The starting design is an 85-residue minibinder that lays two helices against a DUF2513 domain-containing protein from Ruminococcus, possibly one domain of the full protein.

Target: MKLNYDCVRELLLTLEENLVMDDSLSFPSLTLKQVCEKMPDFSRADIAYASTKLLEAEYIEANSIESDSKIIKIVYSSITYEGHQYLDSIRDSKLWNTVKKNAKALTFELVKKLAEIYVVNQFTP

Starting design: NPPPPGTPAGRRQARLERYARVLLQILDALIEEFYQEVVAFVEQLAREQGFSEAKKQRILSILKEEKDKVQAPSRQEVIDAVMAQ

In silico complex, binder last:
């Protein structure tokens, strides 16, 4: 399954906004269901997969409850220090859109080249 | 010229360079992922249409040459774009 980098970025922004410690100093939490409700543009599968990769990277703290090789529930507790630094690198929307535009432009050149190769190779063994 | 490392401006420059490195790593990952999808498409096409191994390898070699020509922006170019905002 491909990692959706837009989903990763939006997940971190959603956690930053909603995992708020108030003056009671209670530890905040969110569930996978709550996160999905706040991120309607992304599938539950994309959000869950992004969560597993952020856990592997130690960018978030969360408890994943699993049964029969299936995620039952995720409870998010925090973004780690390294997760905050990563988010700071990608949070600016103009820079993020610039990265995506460059990726799209560069991949379009590969598509053009494949089409050229396909045409040429119709006439060669 | 980069500011001296021990100054406030030097620390900001180091932070901007870290941001650019992460963004370029993501860009490289997206390009590589697409390249692997193109390779998988050629492999599938070769099986379906019965390409000779020589023809398949020629196509893959040309695609690798084109992928290797891909010029991502430098870290400094990314930093300059950040500073212009």
């Amino acid at each position: 399954m491909k990692l959706n980098y837009d989903c990763v970025r939006e997940l971190l922004l959603t956690l930053e906004e909603n995992l708020v410690m108030d003056d009671s100093l209670s530890f905040p939490s969110l569930t996978l269901k709550q996160v999905c409700e706040k991120m309607p543009d992304f599938s539950r599968a994309d959000i869950a997969y992004a969560s597993t990769k952020l856990l592997e990277a130690e960018y978030i703290e969360a408890n994943s409850i699993e049964s029969d090789s299936k995620i039952i529930k995720i409870v998010y507790s925090s973004i780690t220090y390294e997760g905050h630094q990563y988010l700071d690198s990608i949070r600016d929307s103009k820079l993020w859109n610039t990265v995506k535009k460059n990726a799209k432009a560069l991949t379009f050149e590969l598509v053009k080249k494949l089409a050229e190769i396909y045409v040429v190779n119709q006439f060669t063994p | 010229n980069p500011p001296p490392p021990g100054t406030p401006a030097g620390r900001r420059q180091a932070r901007l360079e870290r941001y650019a490195r992460v963004l370029l790593q993501i860009l490289d990952a997206l390009i590589e992922e697409f390249y692997q999808e193109v390779v998988a498409f050629v492999e599938q096409l070769a099986r379906e249409q019965g390409f000779s191994e020589a023809k398949k390898q020629r196509i893959l070699s040309i695609l690798k040459e084109e992928k290797d020509k891909v010029q991502a922006p430098s870290r400094q170019e990314v930093i300059d774009a950040v500073m212009a905002q």

The binder's first helix runs L23, I26, L27, L30, I31 and F34 along a largely nonpolar helical surface. Its second sets I59, I62 and L63 against the target's I117, while K55 and R58 hydrogen-bond near the target's C-terminus. Structures and outcomes here are all computed, and experiments could tell a different story.

This design is the current lead until a mutant displaces it. Substitutions are always in the binder.

Q: What happens with I26->L and A81->T?

A: The mutant is predicted to bind more weakly. I26 lies against the target's Y5 and W96, while A81 has no regular partner. Leucine's different branching may suit that aromatic site less well, but the mutant's placement is too uncertain to tell.

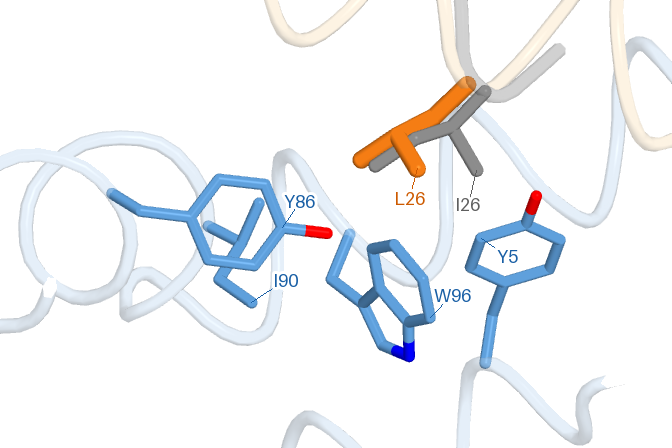
I26->L near the target's Y5 and W96, with the old side chain gray, the new one orange and target residues blue. Only one of the repeated predictions is pictured each time, with dashes for its possible hydrogen bonds; the discussion ignores those that don't recur across predictions.

Q: How do L30->K and V82->A fare?

A: They are disfavored by the calculation. L30 meets the target's Y5 and A103, and V82 its L95. Adding charge at one nonpolar contact and trimming another could both cost, though no reliable pose confirms this.

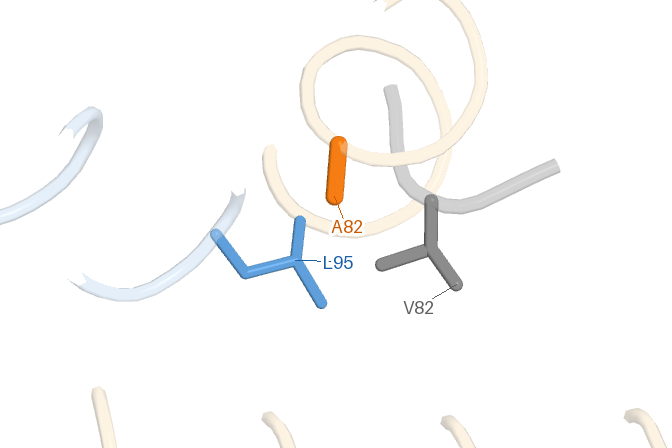
V82->A beside the target's L95, with the mutant laid onto the earlier design's pose.

Q: What about L23->M with I59->L?

A: Weaker binding is predicted. L23 nestles among the target's I90, L95 and V99, and I59 touches its I117 and N121. Both substitutions stay nonpolar, so shape may matter, but the modelled arrangement is unreliable.

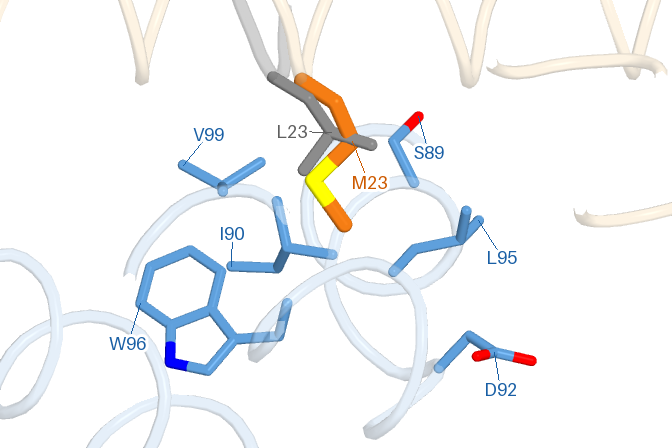
L23->M among the target's I90, L95, W96 and V99.

Q: And Y19->H with L30->Y?

A: Predicted binding is about unchanged. Y19 rests on the target's D88 and S89, and L30 on its Y5 and A103. These rings may be tolerated, although their new positions are uncertain.

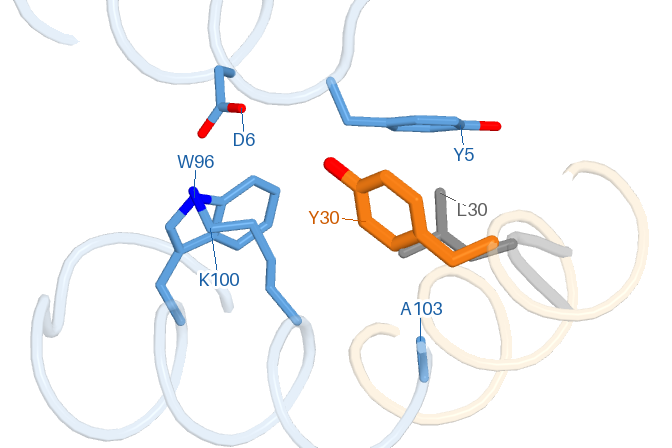
L30->Y near the target's Y5, W96 and A103.

Q: What comes of L27->Q and L30->A?

A: The pair is computed to be unfavorable. L27 covers the target's V99, N102 and A103, next to L30. An amide and a methyl group would offer less nonpolar surface, a plausible cost that the doubtful pose cannot establish.

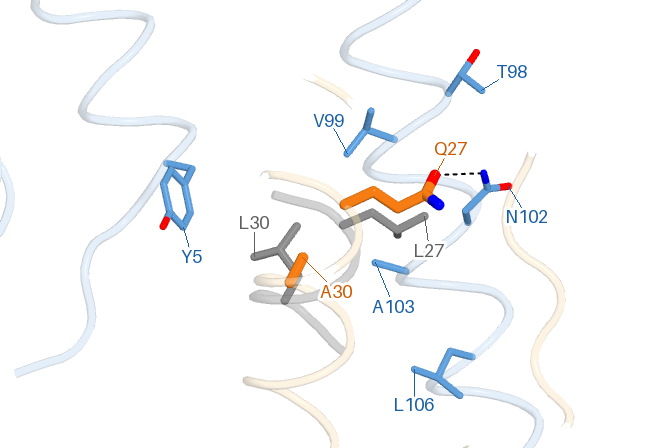
L27->Q and L30->A facing the target's Y5, V99, N102 and A103.

Q: How about I31->N and K55->R?

A: This mutant is expected to bind more weakly. I31 touches the target's L106, and K55 hydrogen-bonds to the backbone of its N121 and T124. Asparagine is a poor partner for leucine, but without a dependable pose either substitution could be responsible.

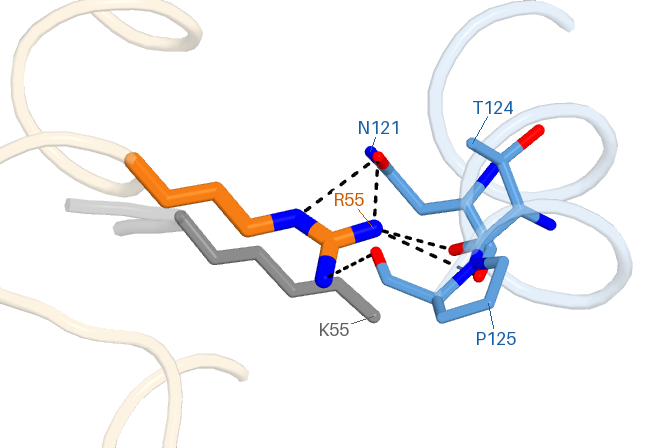
K55->R beside the target's N121, T124 and P125.

Q: What do F34->K and I59->Y do?

A: They are strongly favored by the calculation, and the mutant becomes the current lead. K34 keeps phenylalanine's contacts with the target's T107 and V111, presumably through its hydrocarbon stem, but leaves L110. The binder's Y35 and V38 now reach that leucine, and V38 also meets the target's L114. Y59 offers a broader surface to the same target residues, I117 and N121. Although K55 and R58 lose some backbone hydrogen bonds, the helices may seat better overall; neither substitution can be credited alone.

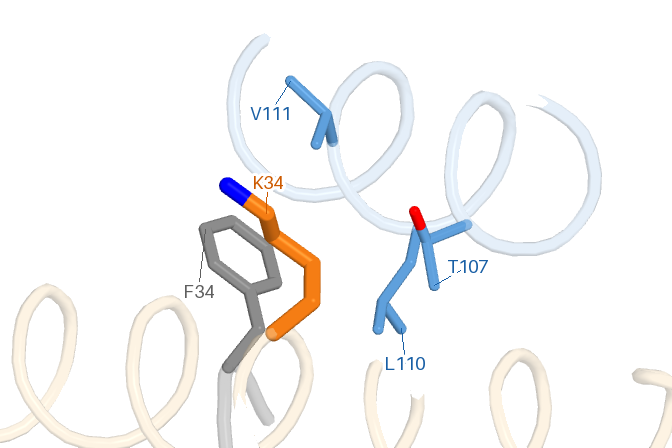
F34->K against the target's T107, L110 and V111.

Q: Where do L30->A and Q85->W take this lead?

A: To much weaker predicted binding. L30 contacts the target's A103, while the binder's Q85 only grazes the target's D92 and K94. Alanine at 30 again accompanies a loss, but the tryptophan and an unreliable pose leave the cause open.

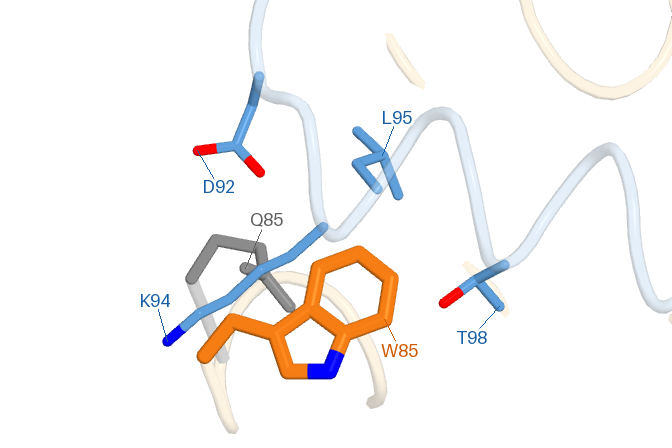
Q85->W near the target's D92, K94 and L95.

Q: What follows from R18->K and V22->H?

A: The calculation disfavors them. Yet K18 keeps arginine's contact with the target's Q85, adding a hydrogen bond to it and a salt bridge to E82. H22 retains valine's partners, the target's Y86 and S89, and hydrogen-bonds to the serine. The contacts do not explain the loss, though polar groups must shed water to make such bonds.

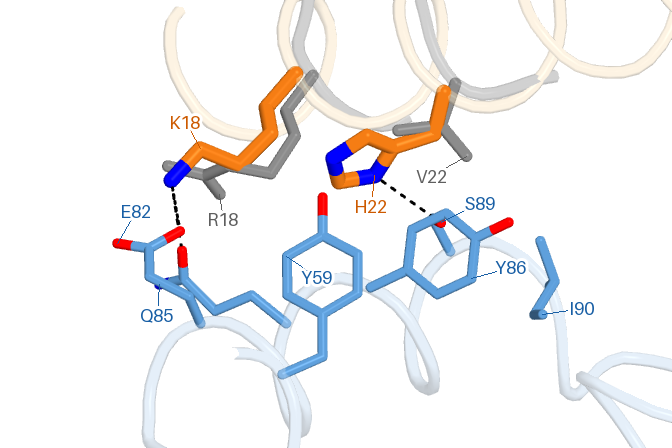
R18->K and V22->H near the target's E82, Q85, Y86 and S89.

Q: How do Y59->F and I62->L compare?

A: They are computed to be unfavorable. F59 keeps the target's I117 and N121 and adds Y118, while L62 keeps I117 but loses K113. The binder's Q49 and F51 also part from the target's N121, and V38 from L110, suggesting that small changes unsettle neighboring contacts.

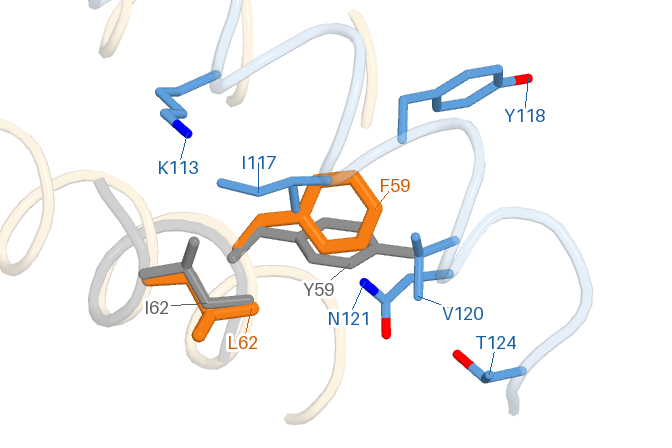
Y59->F and I62->L around the target's K113, I117, Y118 and N121.

Q: What is the effect of Y19->Q and E37->D?

A: Tighter binding is predicted, and both join the current lead. Q19 gives up tyrosine's contact with the target's D88 but hydrogen-bonds to the backbone of S89. Where E37 only brushes the target's K2, the shorter D37 forms a salt bridge. Either polar pairing could contribute.

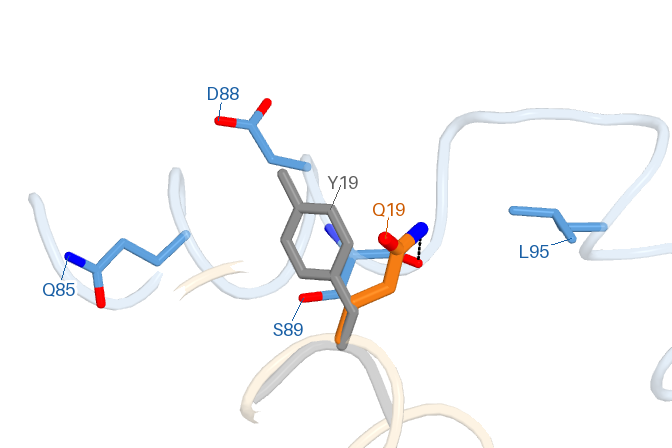
Y19->Q beside the target's D88 and S89.

Q: And V38->I with P73->A?

A: The calculation favors this pair, which is carried forward. I38 keeps the target's L110 but loses L114, and A73 drops proline's faint contact with L106. The binder's L23 regains the target's I90 and L95, while Q19 loses its backbone hydrogen bond. Replacing proline may steady the second helix, an inference the contacts cannot settle.

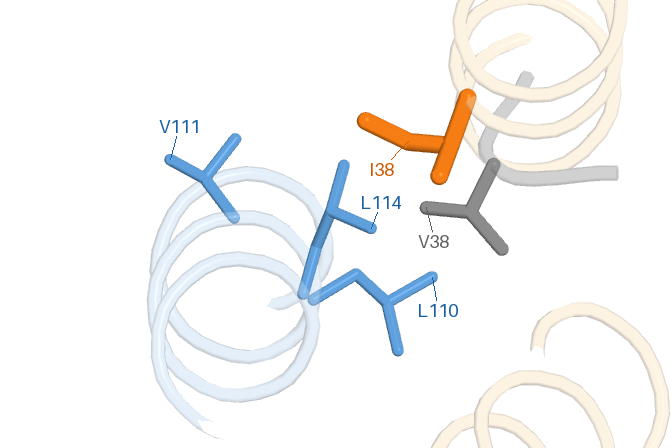
V38->I near the target's L110, V111 and L114.

Q: What do Q19->T and K67->M bring?

A: The pair is computed to be roughly neutral, so the lead stays. T19 still touches the target's S89. M67 meets the target's L106 and L110 just as lysine does, suggesting that this contact depends on the hydrocarbon chain more than the charge.

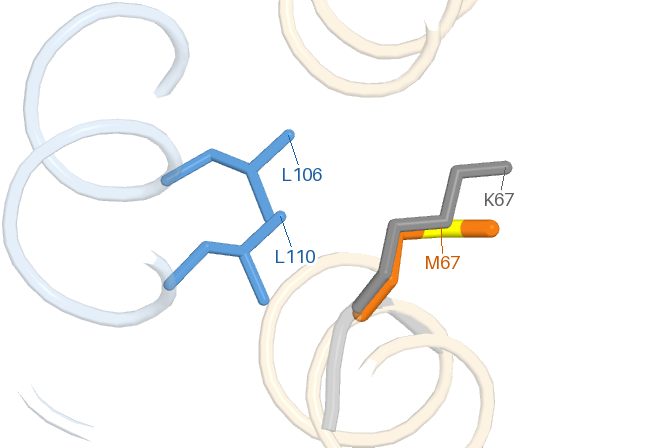
K67->M against the target's L106 and L110.

Q: How does the design respond to L27->V and R58->Y?

A: It is predicted to bind more weakly. The shorter V27 holds the target's V99 but no longer reaches N102 or A103. Y58 merely skims the target's N121, forfeiting arginine's hydrogen bonds to T124 and the P125 backbone. Both losses plausibly matter.

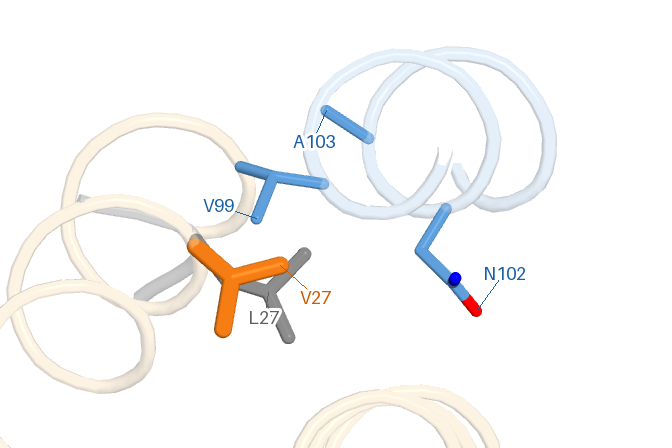
L27->V facing the target's V99, N102 and A103.

Q: What about Q49->N and I62->M?

A: The calculation shows no clear preference, and the lead is kept. N49 loses glutamine's hydrogen bond to the target's Y118, and M62 retains I117 but leaves K113. Those lost contacts appear dispensable here.

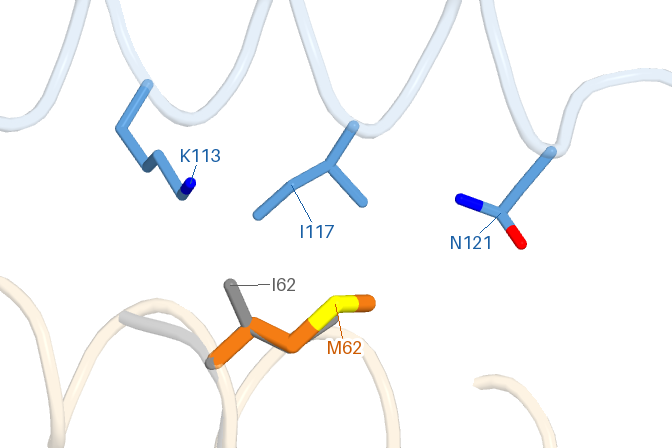
I62->M near the target's K113, I117 and N121.

Q: What results from E33->A and Y59->H?

A: Predicted binding stays about level, leaving the lead in place. A33 still touches the target's K2. Y59 by now spans the target's L114, I117 and Y118, whereas H59 meets only I117. A new hydrogen bond from the binder's K55 to the target's N121 may compensate.

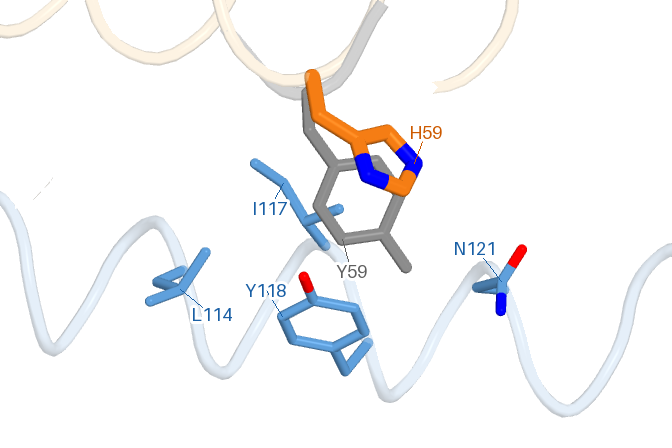
Y59->H among the target's L114, I117, Y118 and N121.

Q: And Y59->M with V82->Y?

A: This mutant is disfavored by the calculation. M59 contacts only the target's I117, Y82 keeps valine's partner L95, and K55 loses its hydrogen bond to the target's T124 backbone. Histidine narrows the contact at 59 similarly without a penalty, so that narrowing alone is an insufficient explanation.

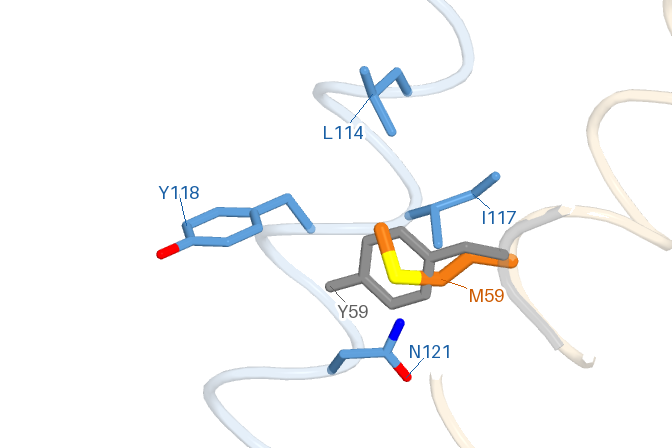
Y59->M beside the target's L114, I117 and Y118.

Q: How do I31->M and E33->D turn out?

A: They are computed to make little difference and are not kept. M31 adds the target's A103 to its L106 contact, and D33 stays against the target's K2. The binder's K34 loses the target's A103 and K104, perhaps offsetting any gain.

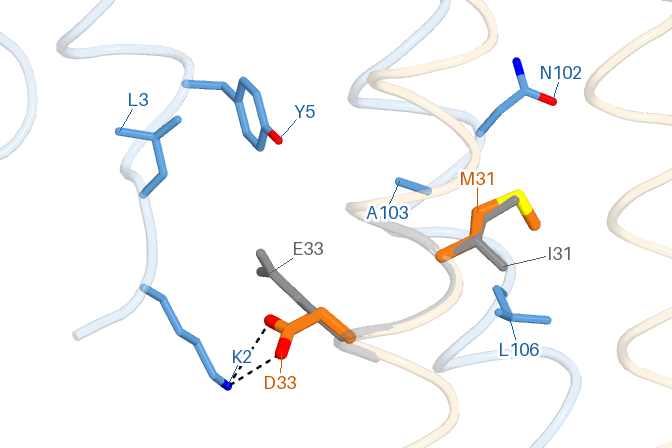
I31->M and E33->D near the target's K2, A103 and L106.

The best design overall carries Y19->Q, F34->K, E37->D, V38->I, I59->Y and P73->A. It is predicted to bind far more tightly than the start, with a confidently modelled interface.

Final design: NPPPPGTPAGRRQARLERQARVLLQILDALIEEKYQDIVAFVEQLAREQGFSEAKKQRYLSILKEEKDKVQAASRQEVIDAVMAQ

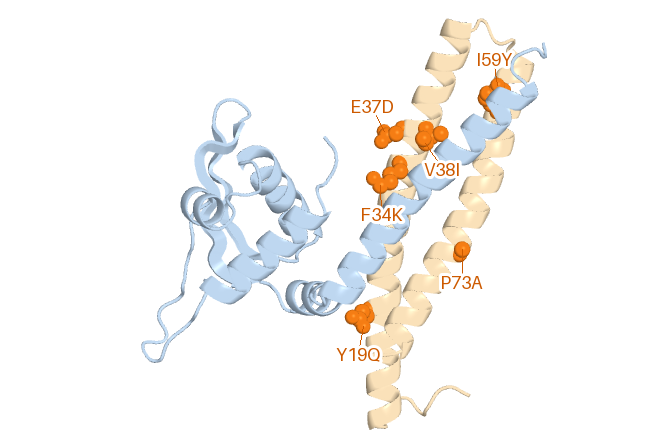
The final complex, with the target pale blue, the binder pale orange and side chains that differ from the start as orange spheres.

For this target, the predictions favor continuous nonpolar cover with polar contacts at the ends. Binder positions 23, 26, 27 and 30 suit large nonpolar side chains facing the target's Y5, I90, L95, W96, V99 and A103. Positions 31, 38, 62 and 63 extend that cover across the target's L106, L110, L114 and I117. Tyrosine at 59 with lysine at 34 gives the largest predicted gain, though histidine at 59 is tolerated.

At the edges, the calculations favor aspartate at 37 for the target's K2, a modest polar residue at 19, and keeping K55 and R58 as hydrogen-bond donors to the target's tail. They also favor alanine over proline at 73, together with isoleucine at 38. They argue against shrinking 27 or 30, placing amides or charges along 27, 30 and 31, and assuming that extra hydrogen bonds must help. Because every substitution is tested with a partner, each preference remains an inference.